# Fitting a minibinder to a flavodoxin-like domain

The binder covers a surface made mostly of loops, where tryptophans and tyrosines sit among serines and asparagines, with a helix along one edge. This surface belongs to a flavodoxin-like domain-containing protein from Lapidilactobacillus.

Target sequence: MSDVSESLIVYFSASGNTKSAAEKISRQTQAEVLAIQPATPYPEAYEDLATVGKKEIDEQILPDLAPLPMNLNAYQTIYLGFPIWWDQPPMLVARFLKEKGLVNKRVIVFATSYSSTIDNSLQVLKKWTENTAVEILGGFLANNEQEIQTGLASWTD

Starting minibinder, 67 residues: MTEEERYKILFEELLEELKKTKPDFYKIVKEYPNINPNEKVVEMLRKVLKGEEKDPKSLEDFLMFSF

Predicted complex (target, then binder):
Amino acid sequence: MSDVSESLIVYFSASGNTKSAAEKISRQTQAEVLAIQPATPYPEAYEDLATVGKKEIDEQILPDLAPLPMNLNAYQTIYLGFPIWWDQPPMLVARFLKEKGLVNKRVIVFATSYSSTIDNSLQVLKKWTENTAVEILGGFLANNEQEIQTGLASWTD
Amino acid sequence: MTEEERYKILFEELLEELKKTKPDFYKIVKEYPNINPNEKVVEMLRKVLKGEEKDPKSLEDFLMFSF
């Protein structure tokens, strides 16, 4: 089929946990991957990053997104991946959800966490997108191979 | 055995040691029943047991902020 209903994996990762999950999903789905980054790099040290992340959330700061190296037109489904920060997605994800290329896309999220469930992240994402043309279908934790396999089966049939 | 299974075993062993030697930190761990026992979580618990993390609040923040 020359028409596009292919999937793209878009992720943000700080230390590599979410990148590893994205790569595992890519191997199972054959979907291409796209990393997103803030235009101004986050600090590398854990404590500094945690402080910046909390400040962005508390103050509702949308960091600028580094330019995407491709357009999203070819894809109907986006697997959107992020680490869970303070029981929600990083504000960089809120910034990405404003990209014009997401209009009328199906978005399925995957998240990595040390202890958080995905439930509050899904509520936050649905609130961020409720008056937009972006459709958050749902999501899954991607902390290990089993969660990824189960999550993909639930959403991709 | 997978690395994921190995880290689960290591995590459980570290928890038993934490219960014996670092009860303030163990109390924090008990409040988070969904901890994912991966390499970074195991490394953090080892730092706690070695005394390299001194404030239980630091462990709580770590568990709430996936790096």
């Amino acid at each position: 089929m020359s028409d596009v209903s292919e999937s793209l994996i878009v992720y943000f990762s700080a230390s590599g946990n979410t990148k590893s999950a994205a790569e595992k999903i890519s191997r199972q789905t054959q979907a291409e991957v796209l990393a997103i980054q803030p235009a101004t790099p986050y600090p590398e040290a854990y404590e500094d990053l945690a402080t910046v992340g909390k400040k962005e959330i508390d103050e509702q700061i949308l960091p600028d997104l580094a330019p995407l190296p491709m357009n999203l037109n070819a894809y109907q489904t986006i697997y959107l991946g992020f680490p869970i920060w303070w029981d929600q997605p990083p504000m960089l994800v809120a910034r990405f959800l404003k990209e014009k290329g997401l209009v009328n896309k199906r978005v399925i999220v995957f998240a990595t966490s040390y202890s958080s469930t995905i439930d509050n992240s899904l509520q936050v994402l649905k609130k961020w997108t409720e008056n937009t043309a972006v459709e958050i279908l749902g999501g899954f934790l991607a902390n290990n191979e089993q969660e990824i396999q189960t999550g993909l089966a639930s959403w991709t049939d | 055995m997978t690395e994921e299974e190995r880290y689960k075993i290591l995590f459980e062993e570290l928890l038993e040691e934490l219960k014996k030697t670092k009860p303030d930190f163990y109390k924090i761990v008990k409040e988070y029943p969904n901890i994912n026992p991966n390499e970074k979580v195991v490394e953090m618990l080892r730092k706690v047991l070695k005394g390299e993390e001194k404030d239980p609040k630091s462990l709580e923040d770590f568990l709430m902020f996936s790096f």

Every structure and outcome here is computed by a prediction model, not measured. Each step makes substitutions in the binder and is compared with the running best, initially the starting design.

## Step 1

Problem: What happens with E4K in the first helix, I35N in the middle loop and S66Y in the C-terminal tail?

Solution: Predicted affinity falls. Y66 keeps the serine's backbone hydrogen bonds to target I84 and W85 and reaches N17 and Y114, but loses the bond to the T112 backbone. K4 leaves target N144, N35 gains a hydrogen bond to target Y114, and binder L63 loses its bond to target S115. The bulky tyrosine may unsettle the tail, though it is not tested alone.

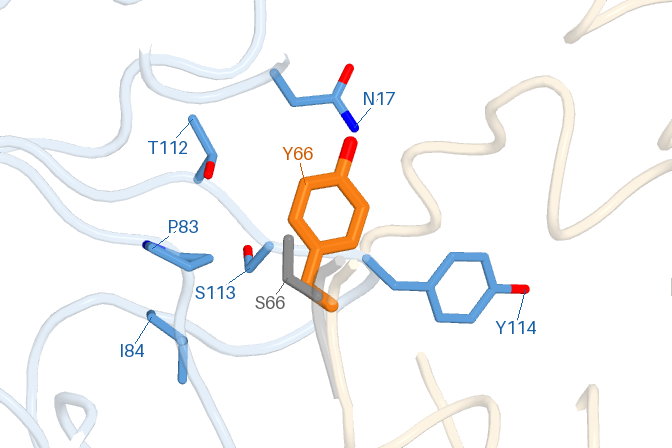
S66Y beside target N17, P83, I84 and Y114, with the old side chain gray, the new one orange and target residues blue. These views use one predicted model apiece and draw its polar contacts as dashes; some don't hold up in repeat predictions, and the text doesn't count them.

## Step 2

Problem: How does the binder respond to K40R in helix 3, with F65G and S66L in the tail?

Solution: Predicted affinity drops sharply, and the model cannot place the binder reliably. In the running best, K40 lies against target Y114, while F65 nestles among target Y46, L49, A50, W85 and W86. Glycine would empty that hydrophobic pocket, and leucine may crowd the space around S66.

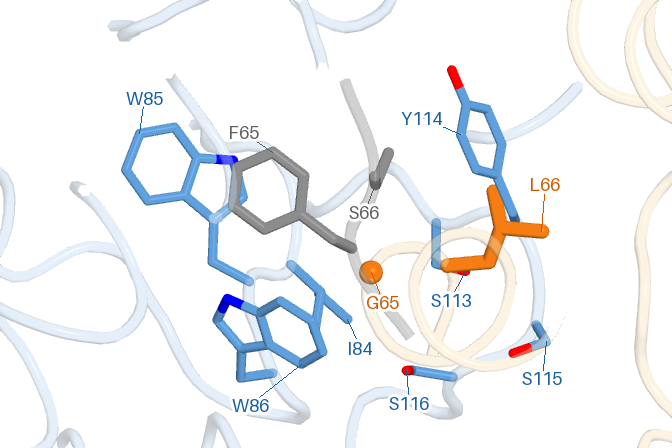
F65G and S66L, laid onto the earlier design's pose, near target I84, W85, W86 and Y114.

## Step 3

Problem: What follows from Y32W in the middle loop, F62I in helix 4 and S66P?

Solution: The predicted effect is strongly negative, with no dependable pose. Y32 normally meets target S115, and F62 touches target Y46 and Y114. Isoleucine gives up that aromatic contact, while proline lacks the amide hydrogen that position 66 may need to pair with target I84.

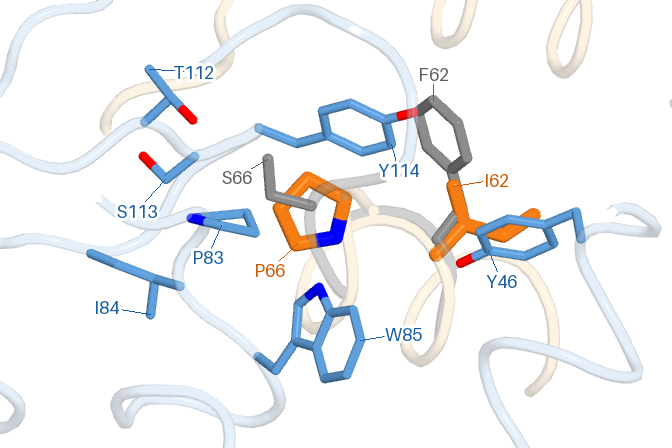
S66P and F62I with target Y46, I84, W85 and Y114.

## Step 4

Problem: Do N34L in the middle loop and D61Q and L63G in helix 4 help or hurt?

Solution: They are expected to hurt badly, and the binder's placement becomes uncertain. N34 only grazes the target, whereas D61 rests on target W86 and L63 both touches and hydrogen-bonds to target S115. Glycine removes a side chain and could loosen the helix, making it a plausible culprit.

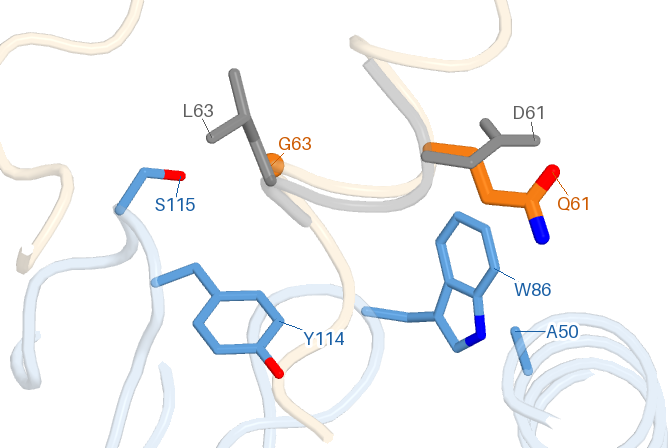
D61Q and L63G near target W86, Y114 and S115.

## Step 5

Problem: What do two tyrosines do, N36Y in the middle loop and F65Y?

Solution: The variant is much less likely to bind, by the model, which finds no convincing pose. N36 pairs backbone to backbone with target Y114 and touches N143, where a large ring may not fit. Y65 would also bring a polar hydroxyl into the hydrophobic pocket.

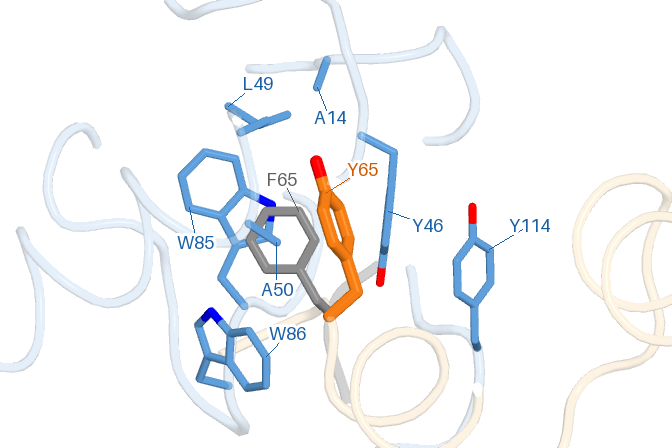
F65Y, laid onto the earlier design's pose, among target Y46, L49, W85 and W86.

## Step 6

Problem: What is the effect of N36V with K40R?

Solution: Predicted affinity rises greatly, and this variant becomes the running best. V36 keeps the backbone bond to target Y114 and the contacts with Y114 and N143, while R40 lies on Y114 as lysine did. These unchanged contacts do not explain the gain. Valine may favor an extended backbone, and arginine can stack on aromatic rings, but the credit belongs to the pair.

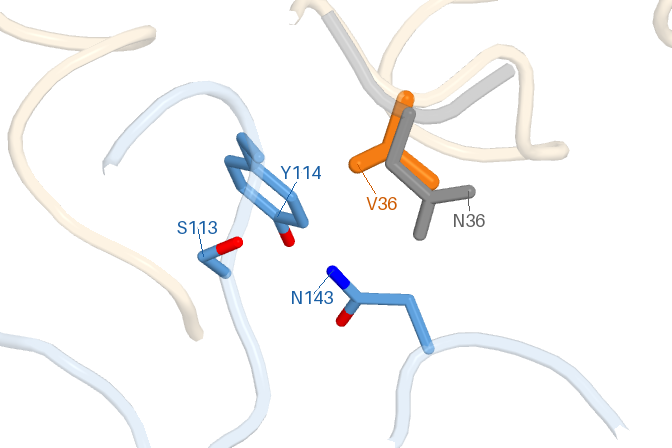
N36V beside target S113, Y114 and N143.

## Step 7

Problem: How do L63P and M64R, at the end of helix 4, fare?

Solution: Predicted affinity decreases steeply, leaving no trustworthy pose. L63 and M64 make backbone hydrogen bonds to target S115 and W86, respectively. Proline probably distorts this turn, which could cancel any attraction between R64 and nearby target D87.

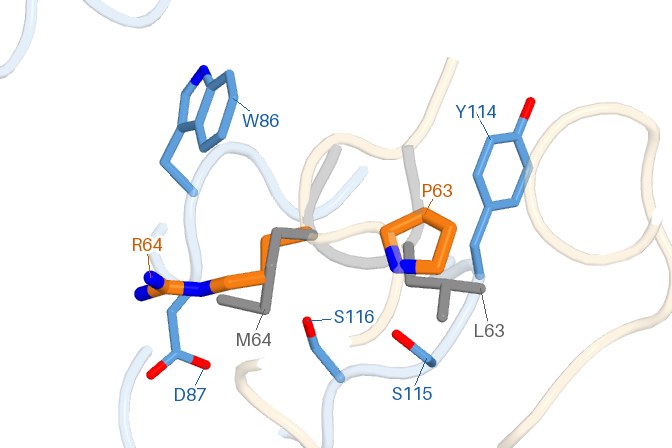
M64R and L63P near target W86, D87 and S115.

## Step 8

Problem: What changes with M64S and F65M?

Solution: The predicted effect is large and negative. S64 keeps the backbone bond to target W86 but no longer reaches D87. M65 stays in the pocket yet loses both packing and a backbone hydrogen bond with target Y46. The binder shifts, and its F67 leaves target A14. A flexible methionine may brace the pocket less well than a flat ring.

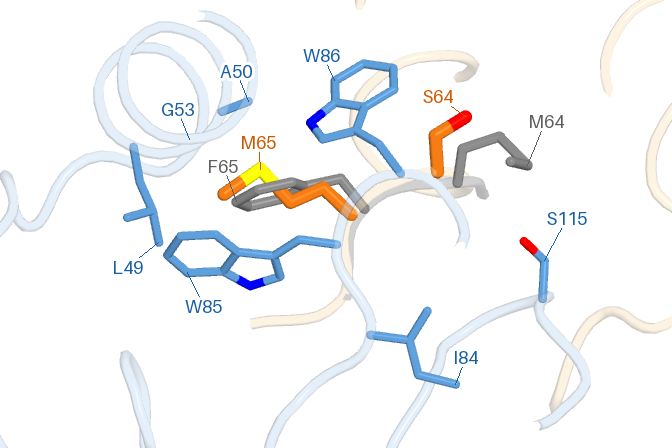
F65M and M64S with target L49, A50, W85 and W86.

## Step 9

Problem: What comes of E4M, M64L and, at the last residue, F67H?

Solution: Predicted affinity increases, so all three substitutions join N36V and K40R in the running best. M4 still touches target N144, and L64 holds W86 while releasing D87. H67 gives up target A14 and L49, but keeps its backbone bonds to S15 and its packing on Y46, and its side chain hydrogen-bonds to Y114. Binder R40 gains a bond to the target's S15 backbone, and binder S66 now touches target Y114. A smaller, polar ring may suit this hydroxyl-rich corner, though no substitution is isolated.

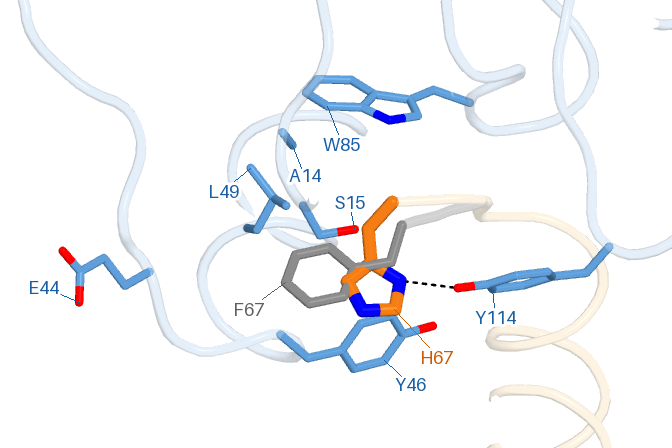
F67H among target A14, S15, Y46, L49 and Y114.

## Step 10

Problem: What do the modest substitutions I35V and S66T do?

Solution: Predicted affinity falls. Residue 35 only brushes the target either way. T66 keeps the backbone bonds to target I84 and W85, adds packing on P83 and T112, and bonds to the Y114 backbone. The contacts do not explain the loss, although the extra methyl may strain a tight site.

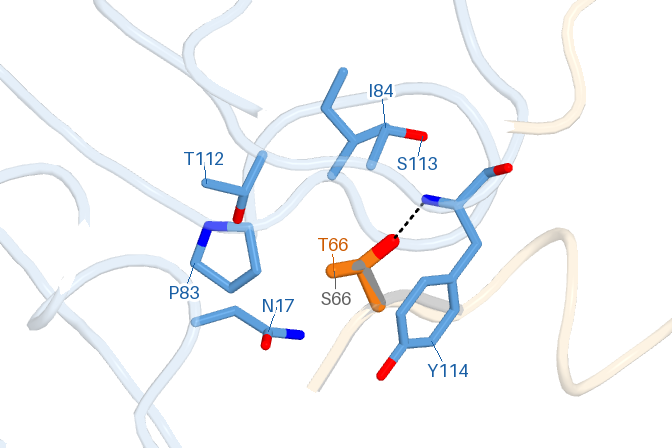
S66T beside target P83, I84, T112 and Y114.

## Step 11

Problem: How does the design take R40I, D61E and F65Y?

Solution: It is far less likely to bind, by the model, and has no settled pose. Isoleucine cannot replace the hydrogen bonds from R40 to target S15 and N17. E61 lengthens the side chain beside target W86, and Y65 again brings a hydroxyl to the pocket. Any of these could contribute.

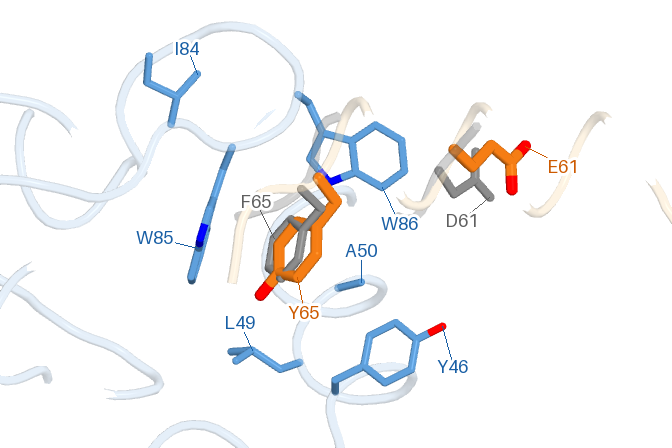
F65Y and D61E with target Y46, L49, W85 and W86.

## Step 12

Problem: What results from M4P and R40A?

Solution: The pair is expected to hurt greatly. A40 still touches target Y114 but loses the hydrogen bonds to S15 and N17, and binder S66 slips off Y114. P4 loses target N144 and may disturb the first helix. The result suggests that arginine's polar tip matters, though proline may share the blame.

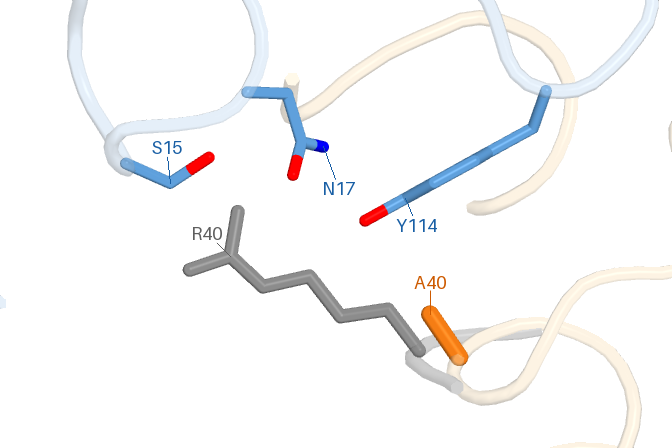
R40A near target S15, N17 and Y114.

## Step 13

Problem: What happens when helix 4 receives D61S and F62L?

Solution: Predicted affinity decreases markedly. Both new residues form backbone hydrogen bonds to target Y46, and S61 stays on W86, but L62 no longer reaches Y114. The middle loop also rearranges, with binder V36 switching its backbone partner from target Y114 to S115. Phenylalanine may be needed to span both target tyrosines.

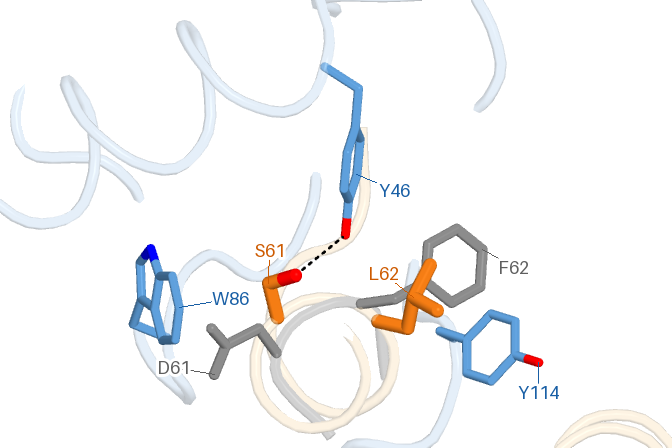
F62L and D61S with target Y46, W86 and Y114.

## Step 14

Problem: What is the outcome of Y32S with F65M?

Solution: Predicted affinity falls a long way, and no reliable pose emerges. Serine removes the ring that meets target S115, while methionine replaces the ring in the pocket. As in step 8, weaker pocket packing is a reasonable inference.

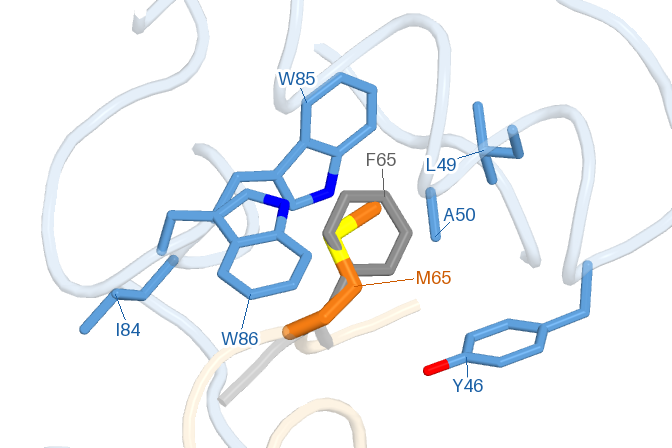
F65M among target Y46, L49, W85 and W86.

## Step 15

Problem: How do the same positions respond to Y32N and F65V?

Solution: The predicted effect is heavily negative, with the binder's position unresolved. Asparagine shortens the side chain facing target S115. Valine is hydrophobic but probably too short to reach across the pocket from target Y46 to W86.

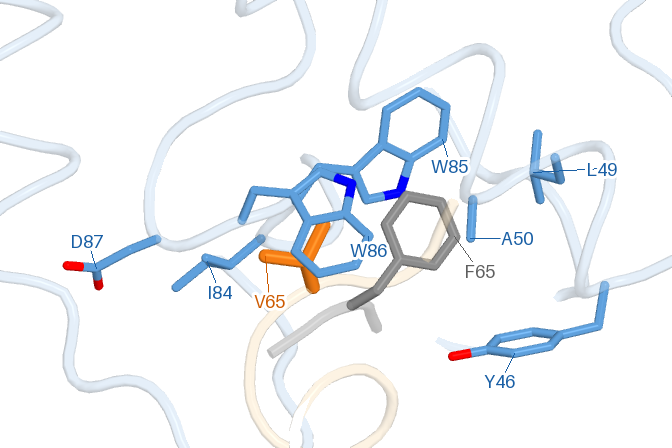
F65V, laid onto the earlier design's pose, near target Y46, L49, W85 and W86.

## Step 16

Problem: What does F62L do together with H67K?

Solution: The variant is much less likely to bind, by the model, and lacks a credible pose. F62 and H67 each touch target Y46 and Y114, so both rings between those tyrosines disappear. Lysine can donate hydrogen bonds but probably cannot mimic histidine's compact shape.

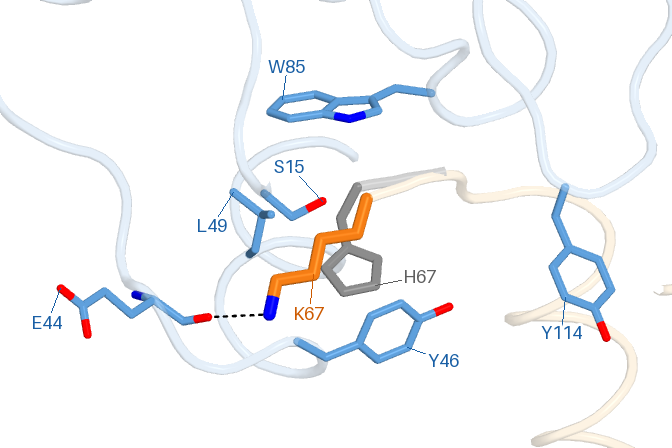
H67K beside target S15, Y46 and Y114.

## Step 17

Problem: What follows when D61S and F62L are combined with L64Q?

Solution: Predicted affinity drops substantially. Q64 keeps leucine's contacts with target W86, and S61 bonds to target Y46, but L62 again loses Y114. Binder R40 also loses its bonds to target S15 and N17. New bonds from binder F65 to target Y46 and binder S66 to target T112 apparently do not compensate.

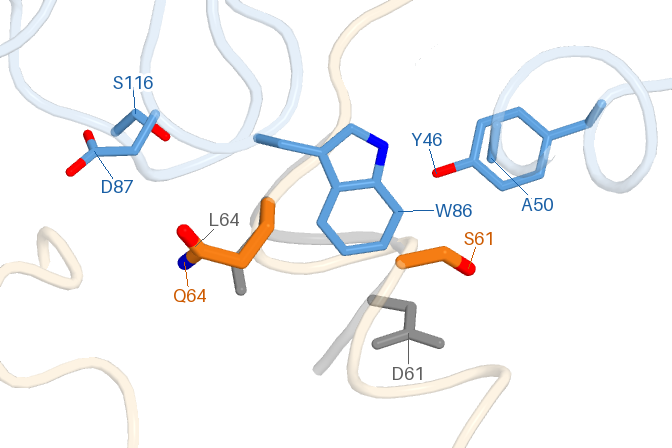
L64Q and D61S near target Y46, W86 and D87.

## What the predictions favor

The best design overall comes from step 9 and carries E4M, N36V, K40R, M64L and F67H. Its modelled interface is confident, and its predicted affinity is far above that of the start.

Final sequence: MTEMERYKILFEELLEELKKTKPDFYKIVKEYPNIVPNERVVEMLRKVLKGEEKDPKSLEDFLLFSH

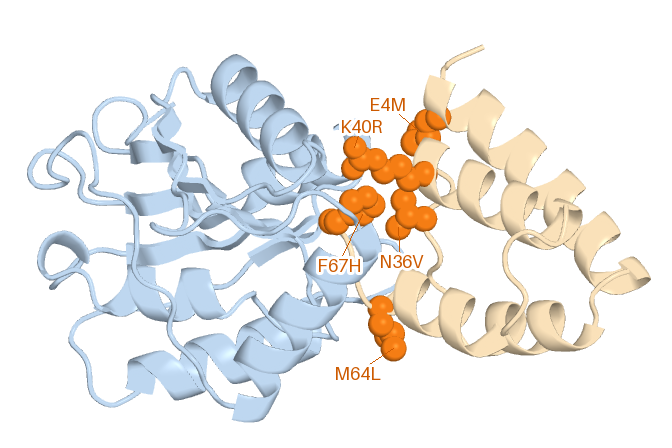
The final complex, with the target pale blue, the binder pale orange and side chains that differ from the start as orange spheres.

Because substitutions always come in groups, preferences at single positions are inferences. The predictions favor a binder whose residues 61 to 67 carry most of the interface. They favor phenylalanine at 65 in the pocket lined by target Y46, L49, A50, W85 and W86, and another at 62 spanning target Y46 and Y114. A small serine suits 66, and histidine suits 67 beside target S15 and Y114. Leucines at 63 and 64 support backbone bonds to target S115 and W86.

Outside that stretch, the model favors valine at 36, pairing with the target's Y114 backbone, together with arginine at 40, reaching target S15 and N17. Binder E53 sits near the like-charged target E47, a possible repulsion that remains untested.

The predictions argue against replacing the rings at 32, 62 or 65, enlarging 66, putting proline or glycine in the C-terminal stretch, or shortening R40. Extra contacts alone do not raise predicted affinity when the fit around target Y114 and the aromatic pocket suffers.